# Reshaping a minibinder against a DUF3786 protein

The target is a DUF3786 domain-containing protein from Desulfosporosinus, possibly a single domain of it.

Target sequence: MLRLGATLSGDKLSIKCLGKDFTVDAKGNIISDCHVNIWVTVPLLNYIIHCAGNDLTGKWVTFRELSKEKIWDSYFEHKFEKPLKQIADIYPDLLEDMIHIFGGKQVEKSYSSDISLVLYPLPKVPMLICYSKPEEDLESKLNVFFDSSAGDNLNVDLIYSLCGGLLTMFEKIKSRHIQP

Starting binder: MSEFNLENIIKVYKRKMRFLIDEFIEELKKFDDDLDLDEFDEDTKKEIKKFIAGMIERLYKLGEEN

Modelled complex:
């Protein structure tokens, strides 16, 4: 269970995903007090089955570096970093709300960013988000990094899909903020 | 209660993942389809589409191994 960063109680595993407790029973049923989103289900099961359990390295890398596929330099930016940047440009406090809604932690400034925060989609798959506000005709900047061990703990295609699920959640939060 | 048997539980979890994989992939396809690729040139668009198809194929295979 230390391999996963999980808690075992009887025949049930409890794992935190974005600050929320998810319990998986011996039959594979996923139970939580919050809504069990399809986006969390397959990644959670794959994580339990395949996580190597390597300790976090403390070295932040890009998604391209995890996947070792050049196309991710452009496509990950297009699908995740750029849309998330656009949300942060409108609602700078929304990234800080990630801390309070999704159990994230603000950390010391990294990569010369104004805001650096860490989320835990899964315990051994941390995600660093670094955001810089626009200044003097320079566009804002948002970059996402992962611990270099993340690809050993979750299939990289599923890490990408978790990012998609997270972005969908933030789009919904943006909509509620505009339309109370 | 029977003793905790990780090997049997892993088999159950693989079966559950296979049950869920079709719905999961359909949601991922919607995510990949909903954004405009116009910022990319035609060669890059082709590369992206081919890569996405490969990713989908890999995801279908996740539940097939025991």
């Amino acid at each position: 269970m230390l391999r996963l960063g999980a808690t075992l109680s009887g025949d049930k595993l409890s794992i935190k995903c974005l600050g929320k407790d998810f319990t998986v029973d011996a039959k594979g049923n996923i139970i939580s007090d919050c809504h069990v989103n399809i986006w969390v289900t397959v990644p959670l099961l794959n994580y339990i089955i395949h996580c190597a359990g390597n300790d976090l390295t403390g070295k932040w890398v890009t998604f391209r570096e995890l996947s070792k596929e050049k196309i991710w330099d452009s496509y990950f930016e297009h699908k995740f970093e750029k849309p998330l940047k656009q949300i942060a440009d409108i609602y700078p406090d929304l990234l800080e709300d990630m801390i309070h809604i999704f159990g994230g932690k603000q950390v010391e400034k990294s990569y010369s960013s104004d805001i650096s925060l860490v989320l835990y989609p899964l315990p051994k798959v941390p995600m660093l988000i670094c955001y810089s506000k626009p200044e003097e005709d320079l566009e804002s900047k948002l970059n996402v990094f992962f611990d270099s061990s993340a690809g050993d703990n979750l299939n990289v295609d599923l890490i990408y899909s978790l990012c998609g699920g997270l972005l969908t959640m933030f789009e919904k939060i943006k909509s509620r903020h505009i339309q109370p | 209660m029977s003793e905790f048997n990780l090997e049997n539980i892993i088999k159950v979890y693989k079966r559950k993942m296979r049950f869920l994989i079709d719905e999961f992939i359909e949601e991922l396809k919607k995510f990949d389809d909903d954004l405009d690729l116009d910022e990319f040139d035609e060669d890059t668009k082709k590369e992206i589409k081919k890569f996405i198809a490969g990713m989908i194929e890999r995801l279908y295979k996740l539940g097939e191994e025991n």

Every structure and outcome here comes from a model's prediction, not from an experiment.

The 66-residue binder starts with two helices against the target. Along the first, Y13, M17, F24, L28 and F31 cover a largely hydrophobic stretch running from target V24 and L45 to W39 and Y160. The second lies against target I71, Y75, D157 and L158. Each variant is built on the baseline, the best design so far, and compared with it.

## E27->R/F40->W

What do a charge reversal and a larger loop aromatic do?

Result: Predicted binding is weaker. Binder R27 keeps target I38 but loses W39, while W40 reaches only the residues phenylalanine already touched, target S74 and H78. The added bulk finds no new partner.

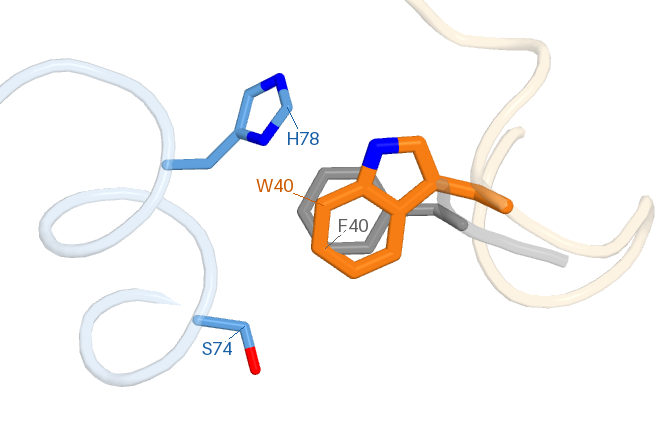
F40->W beside target S74 and H78, with the old side chain gray, the new one orange and target residues blue. Only one of the repeated predictions is pictured each time, with dashes for its possible hydrogen bonds; the text counts only contacts that most of the models share.

## Y13->F/D34->S

How does the binder fare without a hydroxyl and an acidic group?

Result: The modelled interface improves, and both changes enter the baseline. Binder F13 gives up tyrosine's hydrogen bond to the target D25 backbone, but keeps V24, G28, L45, I48 and I49 and adds I30. A nonpolar ring probably suits this greasy pocket. Position 34 only grazes target K79 either way, though its contribution cannot be separated.

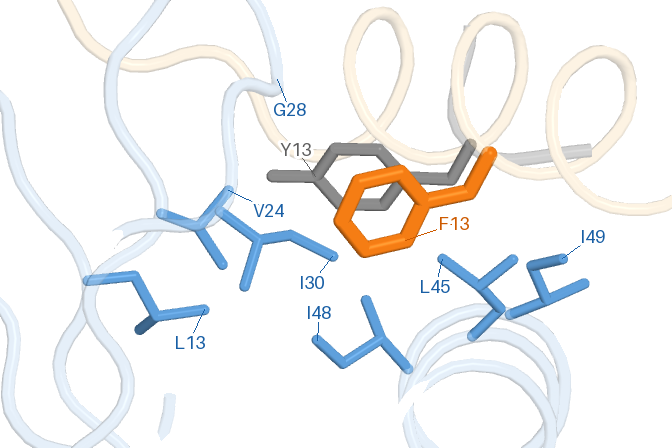
Y13->F among target V24, I30, L45, I48 and I49.

## L6->Y/K14->G

What follows from tyrosine and glycine early in the first helix?

Result: The pair is predicted to be damaging. Binder Y6 trades contact with target M1 for a hydrogen bond to the I49 backbone, while G14 nearly loses lysine's packing on I49. Glycine may also loosen the helix.

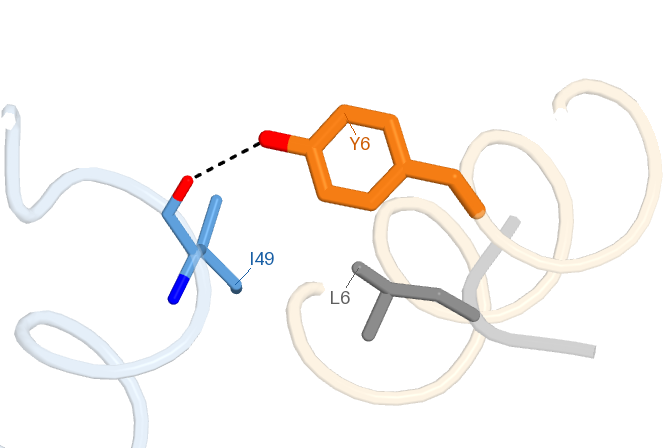
L6->Y near target I49, with the old binder superimposed on the new pose.

## F24->H/I48->V

Can a polar ring and a shorter branched side chain serve here?

Result: This variant is predicted to weaken binding. Binder H24 hydrogen bonds to target S161 and the I38 backbone but loses W39; V48 still touches target I71 and Y75. The new bonds may not repay the cost of burying a polar ring.

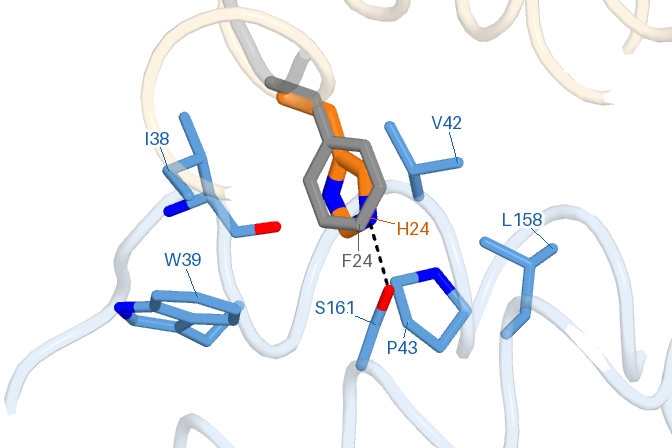
F24->H among target I38, W39, V42, L158 and S161.

## F13->K/I21->Y

What happens with lysine in the pocket and tyrosine further along?

Result: The modelled interface deteriorates sharply. Binder K13 retains only target G28, abandoning the pocket's hydrophobic side chains. Y21 packs on target V42 and hydrogen bonds to N46, but apparently cannot make up for the vacated pocket.

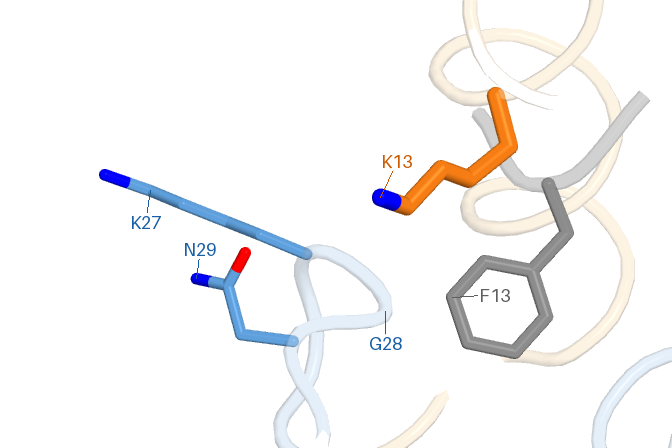
F13->K near target K27, G28 and N29, with the old binder superimposed on the new pose.

## S2->N/F13->R

Does arginine behave differently, paired with an N-terminal asparagine?

Result: Binding is predicted to diminish. Binder R13 hydrogen bonds to the backbone of target V24 and D25 and keeps much of the packing, but loses G28 and I30. Charge seems ill suited to this pocket. Position 2 loses only a faint contact with target D11.

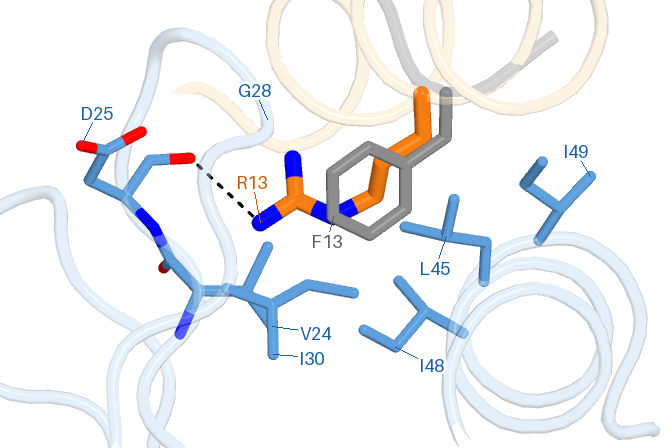
R13 from F13->R among target V24, D25, L45, I48 and I49.

## F24->I/E27->K

How do isoleucine and lysine fare in the middle of the first helix?

Result: They are predicted to be tolerated, and the baseline stays. Binder I24 holds target I38, W39 and V42 while losing L158 and S161. K27 keeps target W39 and adds I38, possibly offsetting that loss.

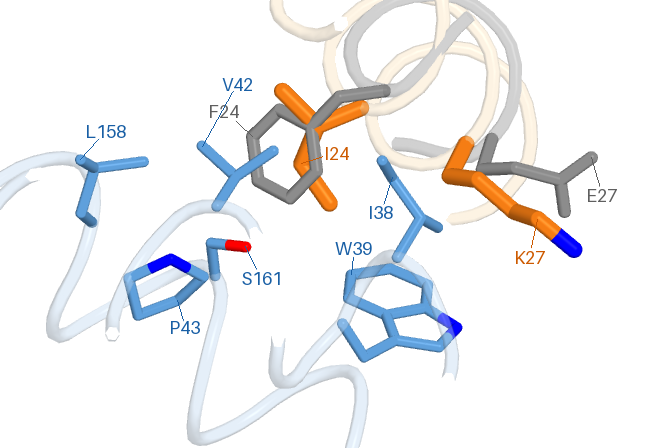
F24->I/E27->K beside target I38, W39, V42, L158 and S161.

## F31->Y/D32->Q

What do an added hydroxyl and a neutral amide do side by side?

Result: Together they are predicted to weaken binding. Binder Y31 hydrogen bonds to target Y75 but loses phenylalanine's packing on W39, K79, Y160, G164 and L167. Q32 forfeits aspartate's hydrogen bonds to target Y75 and Y160. Either loss could be responsible.

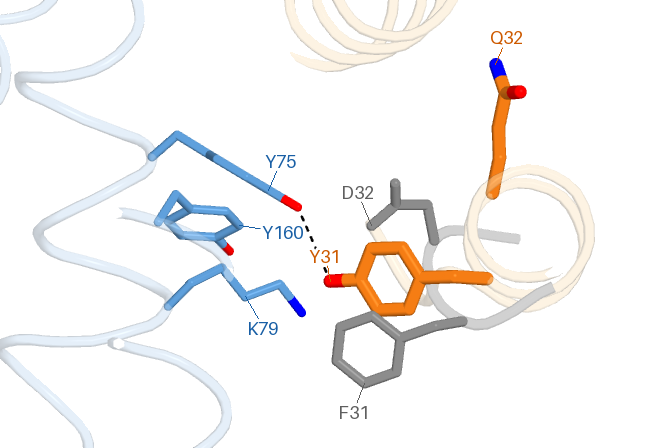
F31->Y/D32->Q near target Y75, K79 and Y160, with the old binder superimposed on the new pose.

## D36->W/F51->H

What comes of tryptophan in the loop and histidine in the second helix?

Result: The pair is predicted to be advantageous and is carried forward. Binder W36 replaces a backbone hydrogen bond to target H78 with packing on K79. H51 loses target W72, keeps I71 and hydrogen bonds to E69, an acidic neighbor that may favor a polar ring.

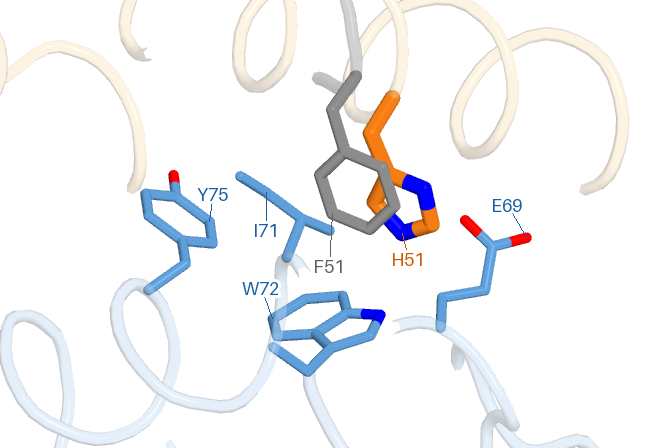
F51->H beside target E69, I71, W72 and Y75.

## F4->L/F13->N

Can smaller side chains stand in for these phenylalanines?

Result: The modelled interface deteriorates. Binder L4 loses the ring's broad contact with the target's N-terminal region, including L8, L13 and V24. N13 hydrogen bonds to the target D25 backbone but packs only on L45, probably leaving the pocket underfilled.

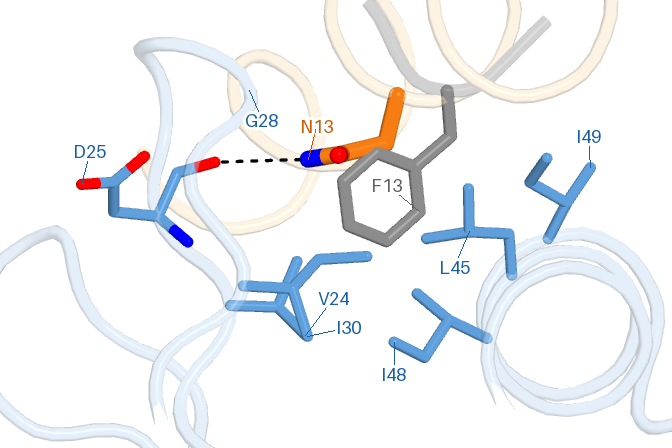
F13->N among target V24, D25, I30, L45 and I49.

## I48->F/I52->Q

What if the second helix's isoleucines become an aromatic and an amide?

Result: The variant is predicted to boost binding and becomes the baseline. Binder F48 extends beyond target I71 and Y75 to S74 and H78, while Q52 largely withdraws from Y75. Wider coverage by the ring is a plausible cause. Nearby, binder D32 takes over from F31 against target K79.

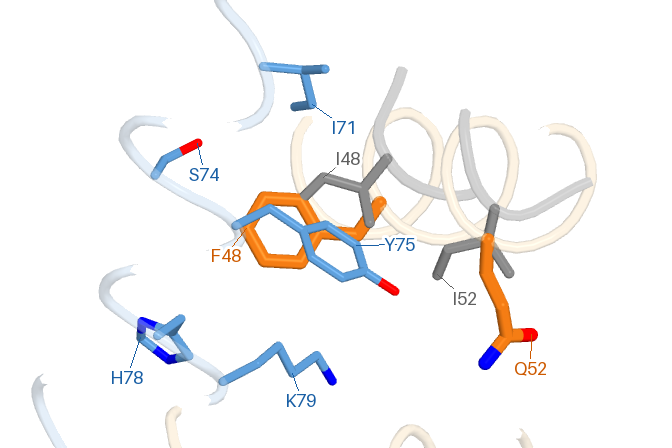
I48->F/I52->Q beside target I71, S74, Y75 and H78.

## F31->Y/F48->D

How does the interface respond when both rings give way to more polar groups?

Result: Predicted binding weakens. Binder Y31 keeps target W39 and G164 but loses L167. D48 hydrogen bonds to target H78 and still touches Y75, yet loses I71 and S74. Both sites appear to prefer nonpolar coverage.

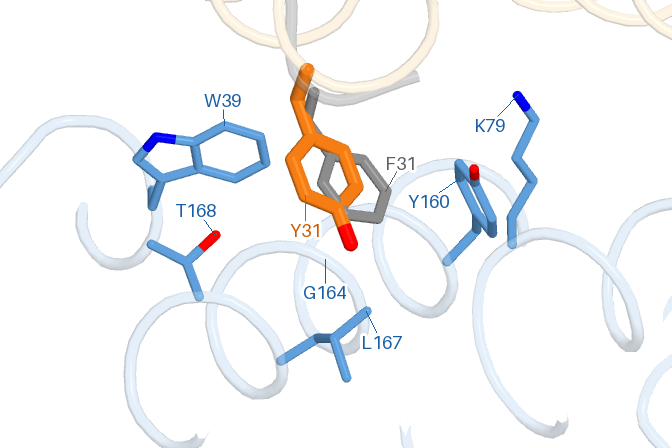
F31->Y among target W39, Y160, G164 and L167.

## N5->T/N8->G

Do changes at the fringe of the interface matter?

Result: These are predicted to be damaging. Binder position 5 has no lasting target contact either way, and position 8 loses just a brush with target A26. Those contacts explain little, though threonine and glycine may destabilize the helix.

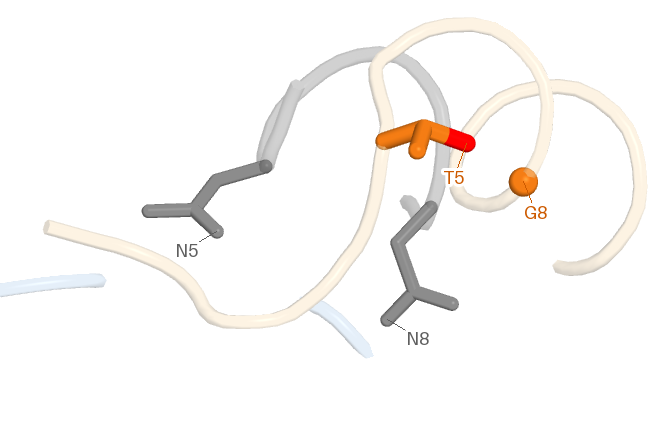
N5->T/N8->G, with the old binder superimposed on the new pose and no target residue close enough to draw.

## N5->T/K16->L

What if that threonine is paired with leucine instead?

Result: Binding is again predicted to be weaker. Binder L16 touches target G28 rather than L45, while T5 stays clear. As in the previous variant, binder contacts with target M1, V24 and I30 disappear, so the shared threonine may be contributing.

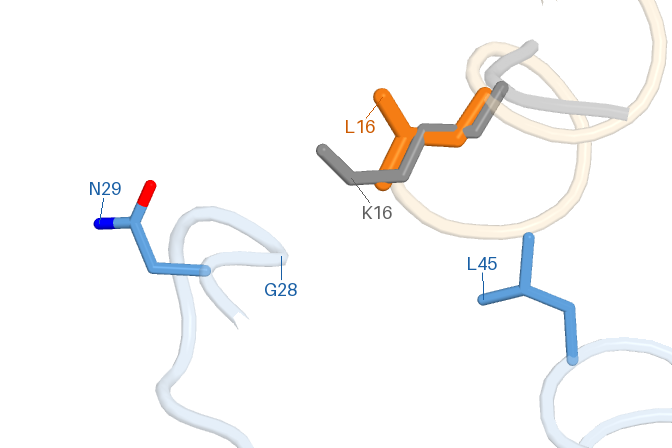
K16->L near target G28, N29 and L45.

## M1->L/E27->D

What is the effect of two conservative changes?

Result: They are predicted to diminish binding. Binder L1 gains contact with target L8, and D27, like glutamate, only skims target I38 and W39. The contacts do not account for the decline.

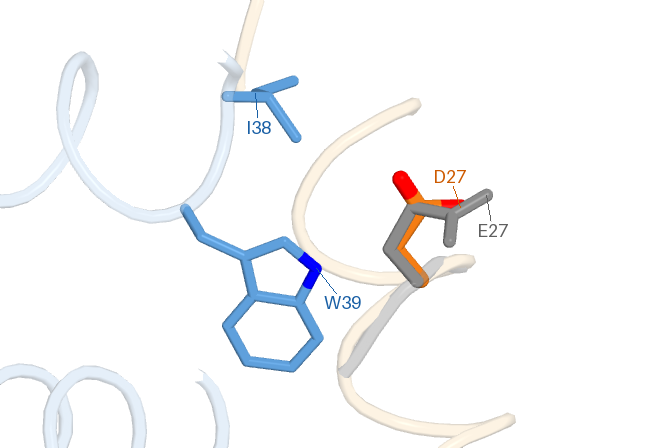
E27->D beside target I38 and W39.

## E47->A/M55->F

How does the second helix take an alanine and another ring?

Result: Predicted binding is essentially unchanged, so neither change is kept. Binder F55 adds target Y75 to methionine's contacts with W72, D157 and Y160, while A47 mostly lets go of target I71. Gain and loss may cancel.

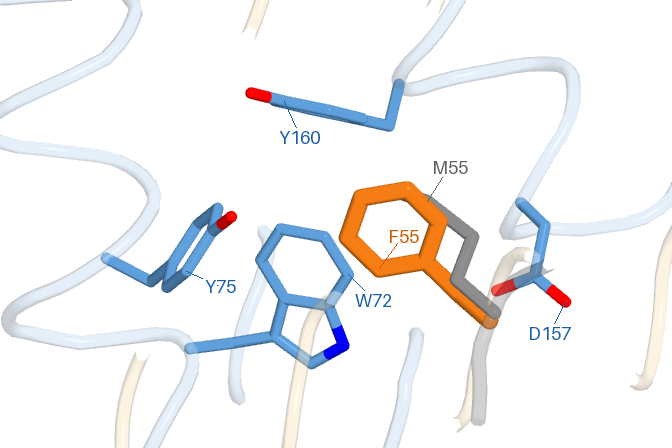
M55->F among target W72, Y75, D157 and Y160.

## F24->V/M55->W

What happens when one hydrophobic side chain shrinks and another grows?

Result: Predicted binding is far weaker. Binder V24 loses target L158 and S161, and W55 loses target W72 despite its size. Isoleucine shed the same contacts in a tolerated variant, so valine's smaller volume or tryptophan's bulk may be the problem.

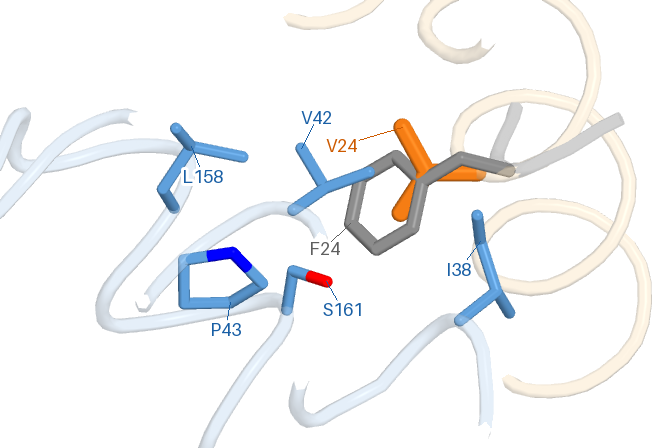
F24->V among target I38, V42, L158 and S161.

## I10->L/M17->F

What do leucine and phenylalanine do on either side of binder F13?

Result: The modelled interface deteriorates, although binder L10 adds target I48 and F17 adds target L158. Binder L6, I9 and F13 lose target M1, V24 and I30 respectively, suggesting that the helix sits less snugly.

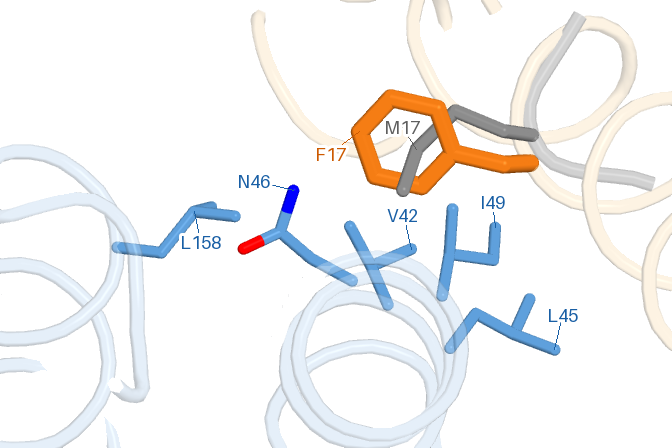
M17->F among target V42, L45, N46 and L158.

## The final design

The best design overall carries Y13->F/D34->S/D36->W/I48->F/F51->H/I52->Q. Its predicted binding is far stronger than the start's, and its interface is modelled with confidence.

Final binder: MSEFNLENIIKVFKRKMRFLIDEFIEELKKFDDSLWLDEFDEDTKKEFKKHQAGMIERLYKLGEEN

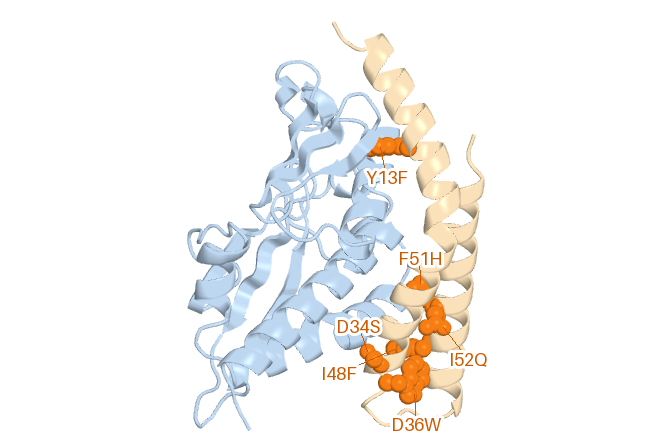
The whole final complex, with the target pale blue, the binder pale orange and the changed side chains as orange spheres.

## What the target wants

Because changes come in pairs, these preferences are inferences. The predictions favor a nonpolar ring at binder position 13, filling the pocket of target V24, I30, L45, I48 and I49. Along that helix they favor methionine at 17 against target V42 and L45, a sizeable hydrophobe at 24 against I38 and V42, and phenylalanine at 31 against W39 and L167. Binder D32 supplies hydrogen bonds to target Y75 and Y160.

On the second helix, they favor phenylalanine at 48 across target I71, Y75 and H78, accommodate histidine at 51, and accept methionine or phenylalanine at 55. Binder R58 retains a salt bridge to target D157, though it is never varied.

The predictions argue against charged or small polar residues at binder 13 and 48, histidine or valine at 24, tyrosine at 31, tryptophan at 55, and glycine or threonine early in the first helix. A new hydrogen bond seldom appears to repay lost hydrophobic packing.